# Mutations in an antibody Fv against a Marinobacter core-binding domain protein

The target was a core-binding (CB) domain-containing protein from Marinobacter.

Target sequence: MSKSPFLQSVRTEIRTKQYSYRTEKTYLYWVRQFILFNDKKHPEVMGNREIERFLNHLAVNRGVSPATQNQALCAIIFLYKNVLKREIENLHYKMSKTPRRILFATLLPPSY

Starting Fv, with the heavy chain (HC) and light chain (LC) each numbered sequentially: VH: QITLKESGPTLVKPTQTLTLTCTVSGFSLTRYAVHWIRQPPGKALEWLGVILTSGDAEYNAAFMSRLTITKDNSKNQVVLTMNNMDPVDTATYYCARIDLSVSTFLYWGQGTLVTVSS VL: DIQMTQSPSSLSASVGDRVTITCKASQDIHGSLAWYQQKPGKAPKLLIYDASKRATGVPDRFSGSGYGTDFTFTISSLQPEDIATYFCQQSGGLPWTFGQGTKLEIK

Predicted starting complex, target first:
Amino acid sequence: MSKSPFLQSVRTEIRTKQYSYRTEKTYLYWVRQFILFNDKKHPEVMGNREIERFLNHLAVNRGVSPATQNQALCAIIFLYKNVLKREIENLHYKMSKTPRRILFATLLPPSY
Amino acid sequence: QITLKESGPTLVKPTQTLTLTCTVSGFSLTRYAVHWIRQPPGKALEWLGVILTSGDAEYNAAFMSRLTITKDNSKNQVVLTMNNMDPVDTATYYCARIDLSVSTFLYWGQGTLVTVSS
Amino acid sequence: DIQMTQSPSSLSASVGDRVTITCKASQDIHGSLAWYQQKPGKAPKLLIYDASKRATGVPDRFSGSGYGTDFTFTISSLQPEDIATYFCQQSGGLPWTFGQGTKLEIK
Repeated sequence: MSKSPFLQSVRTEIRTKQYSYRTEKTYLYWVRQFILFNDKKHPEVMGNREIERFLNHLAVNRGVSPATQNQALCAIIFLYKNVLKREIENLHYKMSKTPRRILFATLLPPSY
Repeated sequence: QITLKESGPTLVKPTQTLTLTCTVSGFSLTRYAVHWIRQPPGKALEWLGVILTSGDAEYNAAFMSRLTITKDNSKNQVVLTMNNMDPVDTATYYCARIDLSVSTFLYWGQGTLVTVSS
Repeated sequence: DIQMTQSPSSLSASVGDRVTITCKASQDIHGSLAWYQQKPGKAPKLLIYDASKRATGVPDRFSGSGYGTDFTFTISSLQPEDIATYFCQQSGGLPWTFGQGTKLEIK
């Protein structure tokens, strides 16, 4: 995965934004986990279903903390917005270790 | 509105190469992948492959030895080329696009029937 | 490749009847299943995505259920305009594959 031309394009975009090495490693980790979870499908052929299924899996099956789930979400938003040049909208997923609530404003990228 | 439209020959002889063009409108080929899917008369649909925004393609292994998908972003055109056509390749050929919110094919072209016969 | 086995291959029913069609995947696809309607000479029309969600503008008489390998599509009260072929499609793994279809006729 780290040798894939697509993952290299993700790394390049992270470095263009001058993010820290720790952020680079974290984002590449989550992008790789997202792709592997969805049977190595390219993110361009995936959509809200795959994103929601992965986030739900983190919360329900792996029991990750809210901070960890949000870290994965940030990596996926970066992938779609910055690498694929698409906005993610209307995600509905189970939030880790908090009451289930769907907040569109929380899930949307910042609007400026 | 999002549209896709297939064009090309409707009759091809065995062993010849098929070239079909999908012309898209309402979205950019730099932002969305386009898929090719065919349907033999009275049979199940078959996914052929996809052209990604990068210009890289992914193919169904059953067709990859004779299938090429390319695009021209400025012309809004995706081109399917299939070599060594056989009568079993007679089908309606569709181009289609995934919608992100439903994660599957929401937008289809009208389809074009290609008959392979002597 | 993931094989989709759809049954029945054809079905005849009366207006107002409940119609049920099934698809079985050869391996676990979780909920990554869609149902399409196709009328003669037309492109497929998406009815159901994610196994159970209706696409925009699809009447509520159309529904889907299932998870894993076994999936069901239902028309709760058949209407004359529902004459078509219906088929499933998995999106769990490439290549995406389709059921062979169910031709629905009205008595």

All structures were predicted, and every effect on binding was inferred from the modelled interfaces rather than measured.

## The light chain beside target Arg49

The first mutant, LC D50Y in CDR-L2, was predicted to bind worse than the starting sequence. LC Asp50 had rested against target Arg49 and formed a salt bridge with it. The mutant could not be placed reliably on the target, so its contacts were unknown, but a bulky neutral ring was probably a poor substitute for a carboxylate beside arginine.

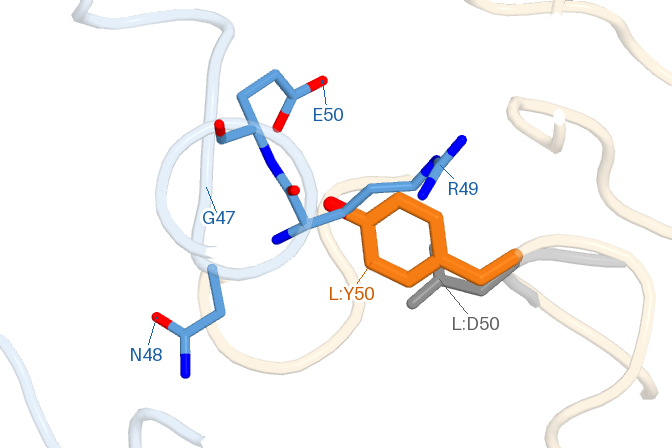
LC D50Y, overlaid on the starting pose beside target Gly47, Asn48, Arg49 and Glu50, with the old side chain in gray, the new one in orange and target residues in blue. In every panel, a dashed line is a polar contact in that particular model; the discussion ignores those that don't recur across predictions.

LC S32G, in CDR-L1, was predicted to bind far better. The serine had pressed against target Arg49 and hydrogen-bonded to it, whereas glycine hardly reached it. A gain despite the loss of a hydrogen bond suggested that room for the long arginine side chain mattered more than direct contact. This mutant became the parent sequence, against which the next mutation was judged.

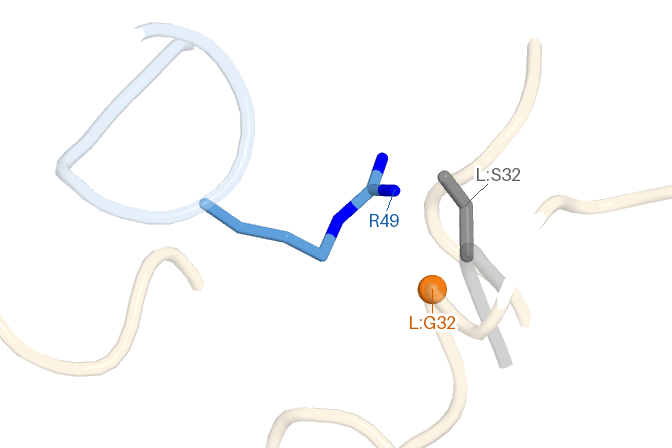
LC S32G beside target Arg49.

Adding a methyl group at the same position, LC G32A, was expected to hurt. Alanine restored packing against target Arg49, and LC His30 gained a hydrogen bond to target Arg53. Neither contact compensated, consistent with even a small side chain crowding this site, and glycine was retained.

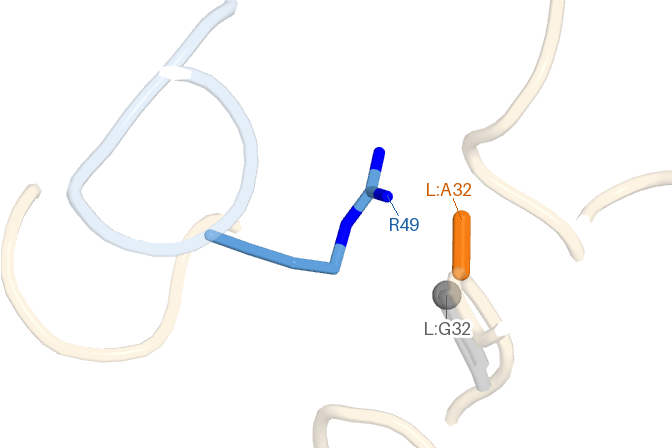
LC G32A beside target Arg49.

## CDR-H3 and the surface around target Asn48

In CDR-H3, HC L100F was predicted to be harmless but of no benefit. Leucine had packed against target Gly47, Tyr80 and Ile88, with a main-chain hydrogen bond to the backbone of Asn48. Phenylalanine kept these interactions and also lay against target Met46, Asn48, Ile51 and Arg86. However, the salt bridge between LC Lys53 and target Glu52 was lost, possibly offsetting the broader packing. The parent sequence kept leucine.

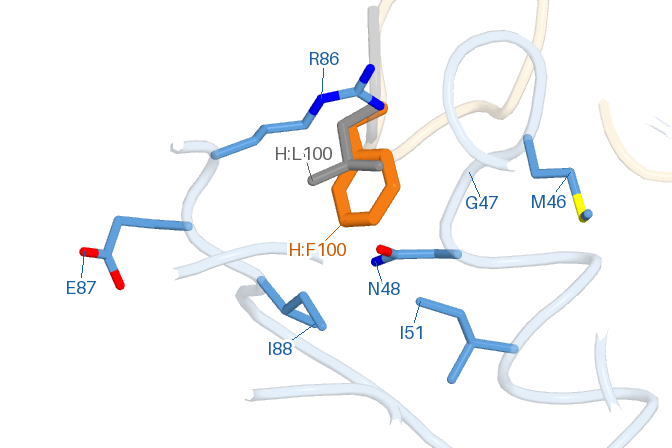
HC L100F among target Met46, Gly47, Asn48, Ile51, Arg86 and Ile88.

The neighbouring mutation, HC S101D, was predicted to be very harmful. Serine had only grazed target Asn48, and aspartate made similarly faint contact with Asn48, Glu89 and Asn90. Contacts appeared elsewhere, including a salt bridge from LC Asp50 to target Arg49, but HC Leu100 lost its packing against target Tyr80 and Ile88. A negative charge near target Glu89 may have shifted the loop off this hydrophobic patch.

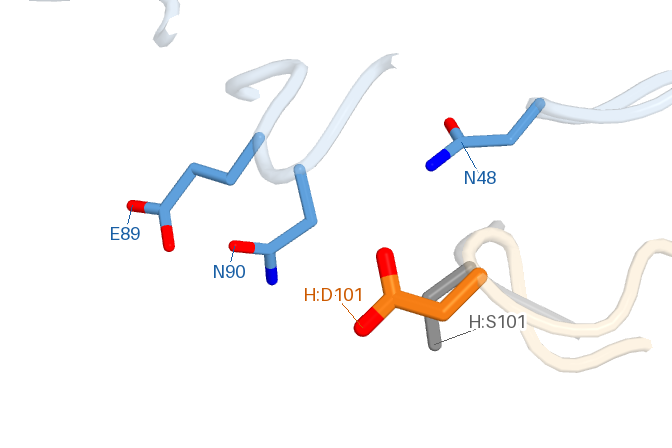
HC S101D near target Asn48, Glu89 and Asn90.

With HC S103T, the Fv was predicted to bind far worse. HC Ser103 had sat against target Gly47 and hydrogen-bonded to the backbone of Asn48 and Arg49, at the start of a helix. No dependable pose emerged for the mutant. Threonine preserved the hydroxyl, so its extra methyl group was the likely obstacle to such a close approach to the target main chain.

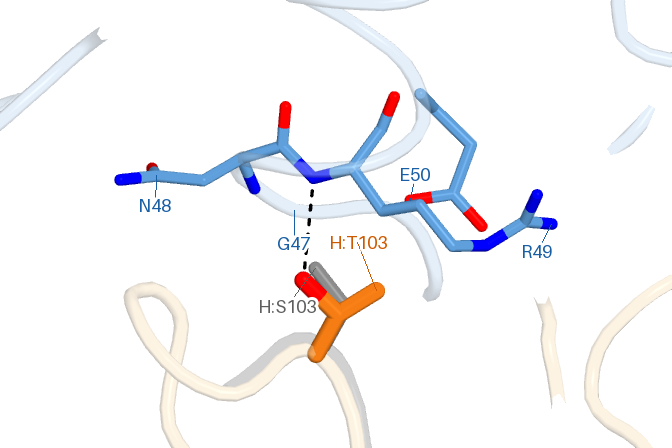
HC S103T with target Gly47, Asn48, Arg49 and Glu50.

## The target loops around Lys41 and Arg86

LC L94D, in CDR-L3, was expected to hurt considerably. Leucine had lain against target Lys41, but aspartate found no stable partner, despite its complementary charge. HC Leu100 also exchanged its contact with target Ile88 for one with Arg86, while LC Asp50 gained a salt bridge to target Arg49. From this position, the lysine may have offered mainly its aliphatic stem, a surface better suited to leucine.

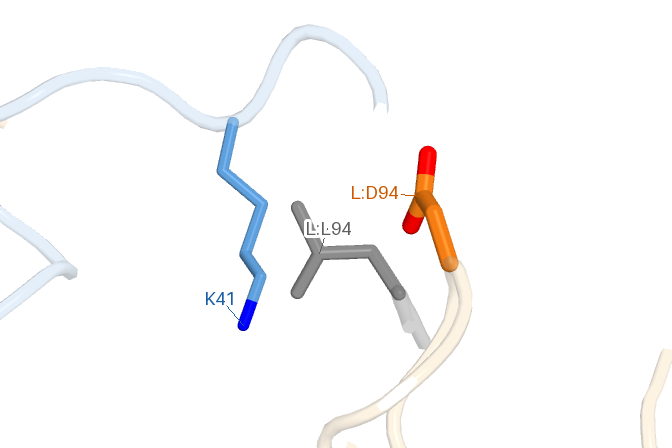
LC L94D next to target Lys41.

HC L52Y, in CDR-H2, was expected to help. Leucine had contacted target His42 and Glu44, and tyrosine kept both while extending to Val45. The flat aromatic ring probably covered this loop more completely than the branched aliphatic chain had. The mutation joined LC S32G in the parent sequence.

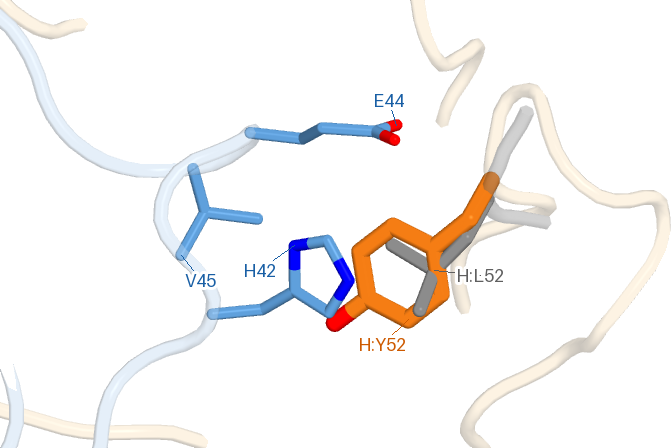
HC L52Y with target His42, Glu44 and Val45.

The CDR-H1 mutant HC R31S was predicted to bind worse. Arginine had packed along target Lys85 and hydrogen-bonded to its backbone, while its own main chain bonded to target Arg86. Serine merely brushed target Leu84, Lys85 and Arg86, and HC Tyr52 lost contact with target Val45. The reach of arginine thus appeared useful even beside a positively charged loop.

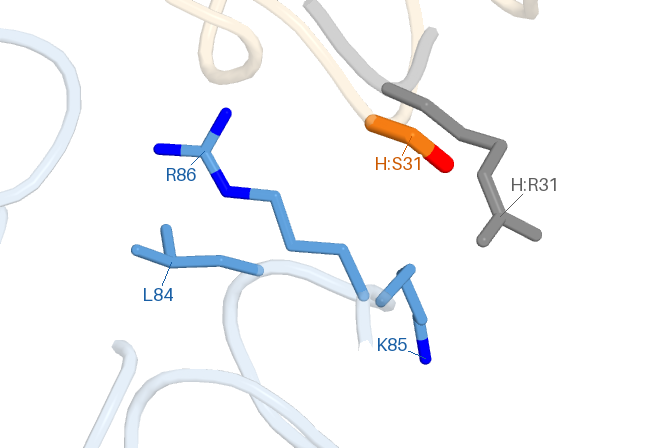
HC R31S near target Leu84, Lys85 and Arg86.

Placing tryptophan in CDR-H3, HC L100W, was predicted to be harmful. The backbone bond to target Asn48 survived, but the side chain rested on Arg86 instead of Gly47, Tyr80 and Ile88. HC Tyr32 lost its contact with target Arg86, and LC Lys53 its salt bridge with target Glu52. A backbone bond to target Arg49 also passed from LC Ile29 to LC Ser91. Since phenylalanine had been tolerated, the indole was probably too large for the site.

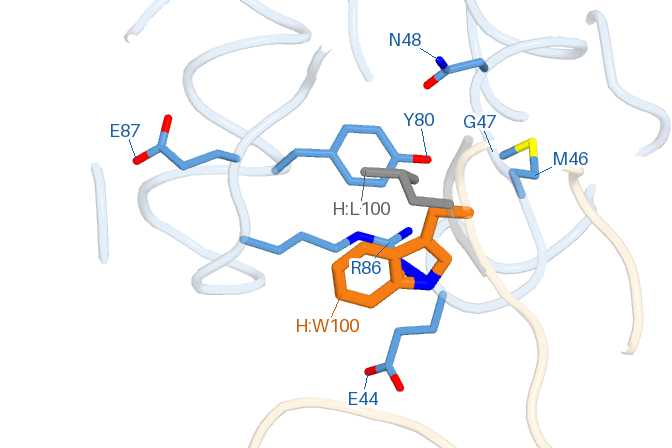
HC L100W among target Glu44, Met46, Gly47, Asn48, Tyr80, Arg86 and Glu87.

## Binder positions around target Arg49 and Glu44

LC I29Q, in CDR-L1, was expected neither to help nor to hurt. Both residues hydrogen-bonded to target Arg49 through the binder main chain, which plausibly explained why a polar side chain could replace a hydrophobic one. Isoleucine stayed in the parent sequence.

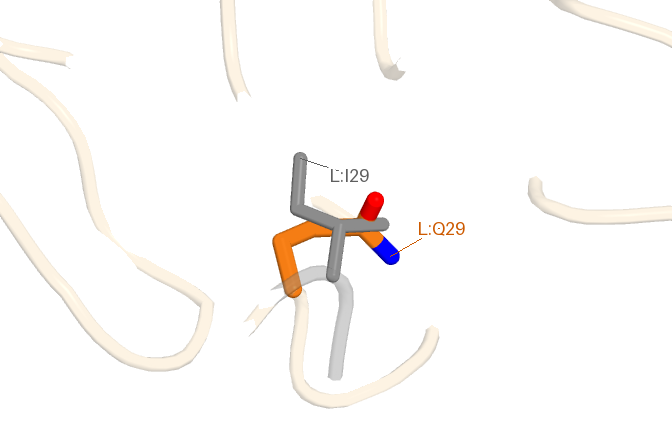
LC I29Q, with no target residue near enough to be drawn.

For HC A33H, in CDR-H1, binding was predicted to be far worse. Alanine had made only glancing contact with target Glu44 and Arg86, and the histidine mutant gave no trustworthy arrangement of the complex. The alanine may have occupied a narrow gap between the two target loops that could not accommodate an imidazole ring.

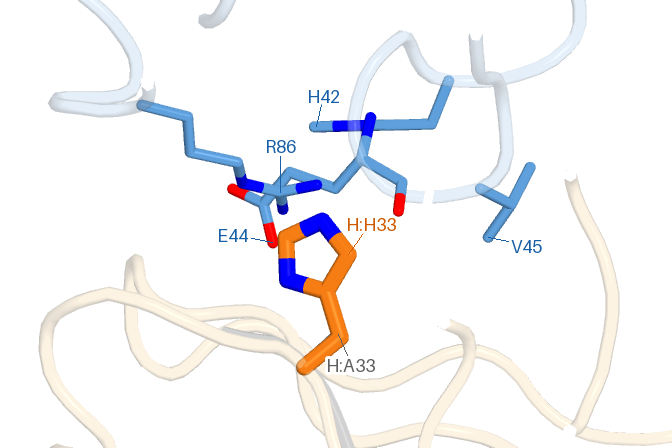
HC A33H, overlaid on the parent pose near target His42, Glu44, Val45 and Arg86.

Removing a hydroxyl from CDR-L3 with LC S91A was predicted to leave binding about the same. Alanine, like serine, used its backbone to hydrogen-bond to target Lys41, so the hydroxyl appeared dispensable. The mutation was not carried forward.

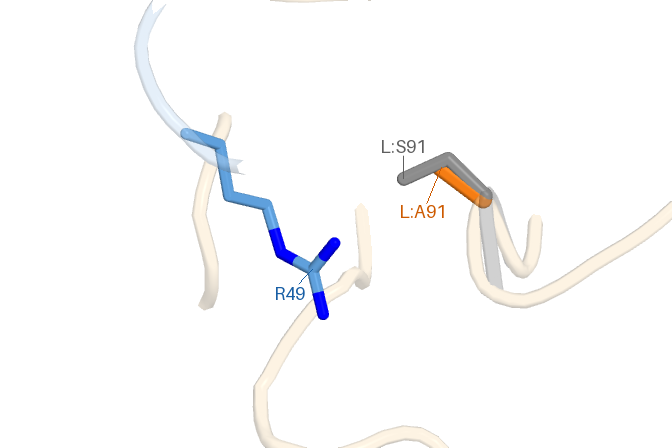
LC S91A near target Arg49.

LC G32T, back in CDR-L1, was expected to hurt severely. Threonine packed against target Arg49, which glycine had scarcely touched, but LC Ile29 lost its backbone bond to that arginine and HC Leu100 lost contact with target Ile88. Serine, alanine and threonine had each fared worse than glycine, suggesting a need for empty space or for a backbone conformation that glycine adopts more easily.

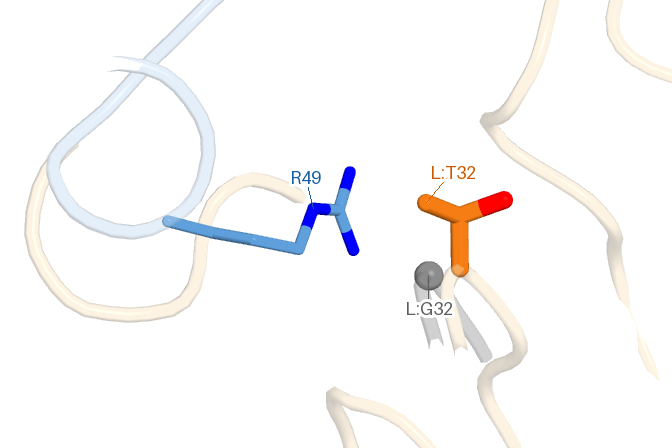
LC G32T beside target Arg49.

## The target segment from Asp39 to Asn48

The CDR-H2 mutation HC Y52K was predicted to be highly harmful. Tyrosine had covered target His42, Glu44 and Val45, whereas the position of the lysine mutant on the target remained uncertain. Although Glu44 offered an opposite charge, the preference for tyrosine over leucine and lysine implied that this site favored a broad, uncharged packing surface.

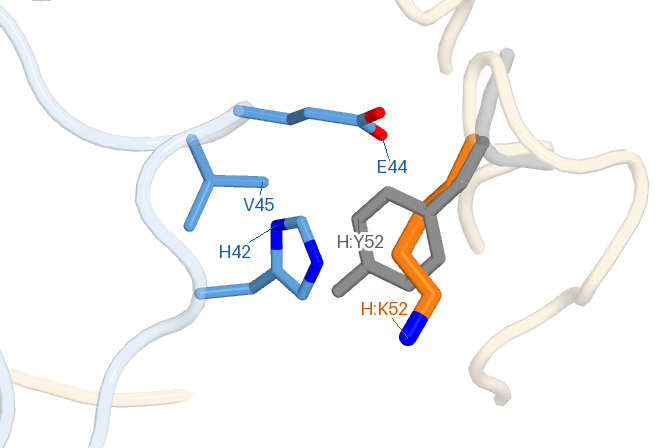
HC Y52K with target His42, Glu44 and Val45.

The CDR-H3 mutant HC L100I was predicted to bind about as well as the parent sequence. Isoleucine kept the backbone bond to target Asn48 and the packing against Gly47 and Tyr80, while trading Ile88 for Arg86. A hydrophobic residue of the same size seemed sufficient despite its different branching, and leucine was left in place.

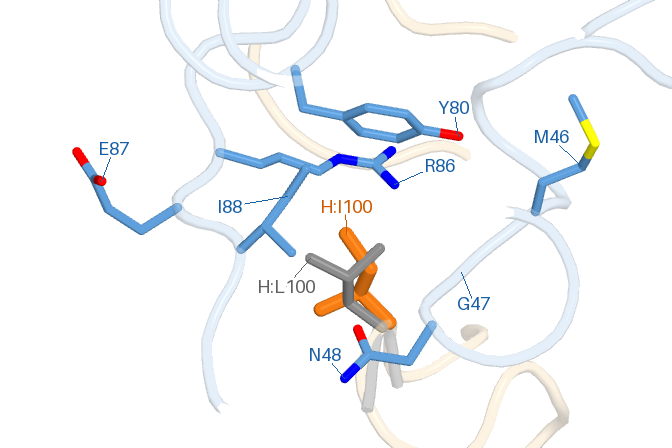
HC L100I among target Gly47, Asn48, Tyr80, Arg86 and Ile88.

In CDR-L3, LC G92R was predicted to be helpful. Glycine had only skimmed target Asp39 and Lys41. Arginine packed against Asp39 and formed a salt bridge with it, and its backbone hydrogen-bonded to Lys41. LC His30 also gained a hydrogen bond to target Arg53. The long cationic side chain probably helped by reaching a largely unused carboxylate, and it was adopted into the parent sequence.

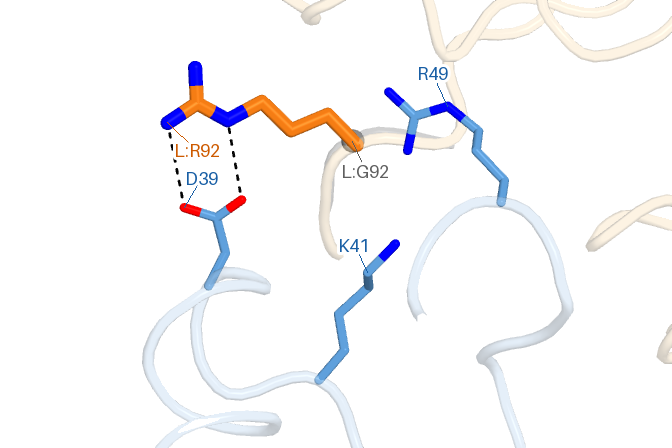
LC G92R with target Asp39, Lys41 and Arg49.

Introducing arginine into CDR-H3, HC L100R, gave a mutant predicted to bind far worse. The backbone bond to target Asn48 persisted, but the side chain left Gly47, Tyr80 and Ile88 and lay against Arg86, bringing like charges together. HC Tyr32, HC Ser103 and LC Lys53 lost their contacts with target Arg86, Gly47 and Glu52, respectively. Repulsion and the loss of hydrophobic packing probably both contributed.

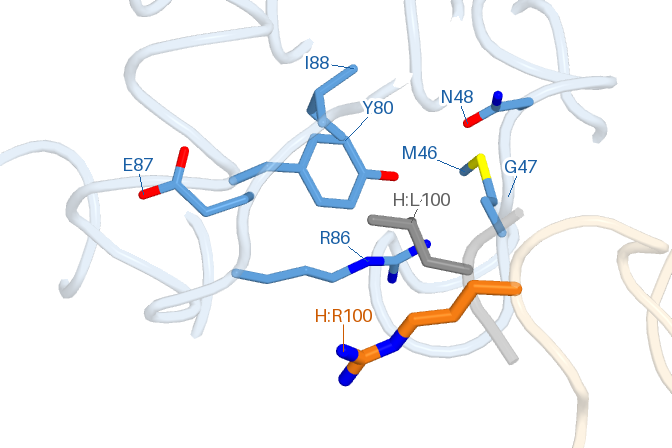
HC L100R among target Gly47, Asn48, Tyr80, Arg86 and Ile88.

## The interface as a whole

The best design combined LC S32G, HC L52Y and LC G92R. Its interface was modelled with confidence, and it was predicted to bind far better than the starting Fv.

Final sequence: VH: QITLKESGPTLVKPTQTLTLTCTVSGFSLTRYAVHWIRQPPGKALEWLGVIYTSGDAEYNAAFMSRLTITKDNSKNQVVLTMNNMDPVDTATYYCARIDLSVSTFLYWGQGTLVTVSS VL: DIQMTQSPSSLSASVGDRVTITCKASQDIHGGLAWYQQKPGKAPKLLIYDASKRATGVPDRFSGSGYGTDFTFTISSLQPEDIATYFCQQSRGLPWTFGQGTKLEIK

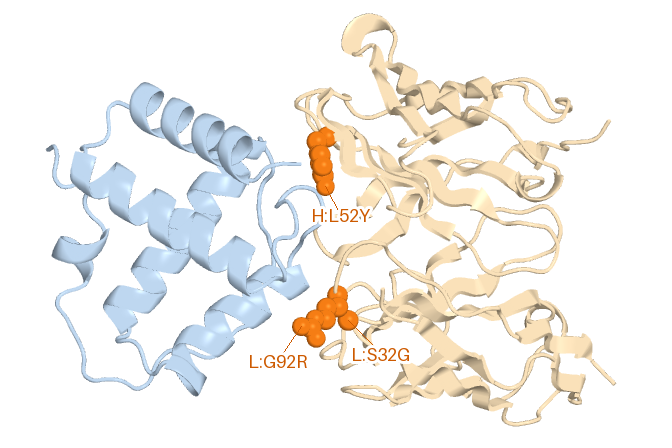
The final complex, with the target in pale blue, the binder in pale orange and the side chains that differ from the start as orange spheres.

On the heavy chain, the predictions favored tyrosine at position 52 to cover target His42, Glu44 and Val45, alongside HC Thr53 bonding to Glu44 and HC Ile98 packing against Val45. HC position 100 called for leucine, isoleucine or phenylalanine against target Gly47 and Tyr80. Serine was preferred at HC 103, against the backbone of target Asn48 and Arg49, and arginine at HC 31, reaching the backbone of target Lys85.

On the light chain, the models favored glycine at 32 and aspartate at 50 beside target Arg49, leucine at 94 near target Lys41, and arginine at 92 opposite target Asp39. LC His30, Lys53 and Trp96 also contacted the target but were not varied. LC positions 29 and 91 interacted through their backbones and tolerated the substitutions tried.

The predictions argued against extra bulk at LC 32, HC 33 and HC 103, tyrosine at LC 50 and tryptophan at HC 100. They also disfavored aspartate at HC 101 and the charged residues tried at the packing positions HC 52, HC 100 and LC 94. A nearby opposite charge was not enough: added charge was expected to help only where it formed a salt bridge without displacing an existing packing residue.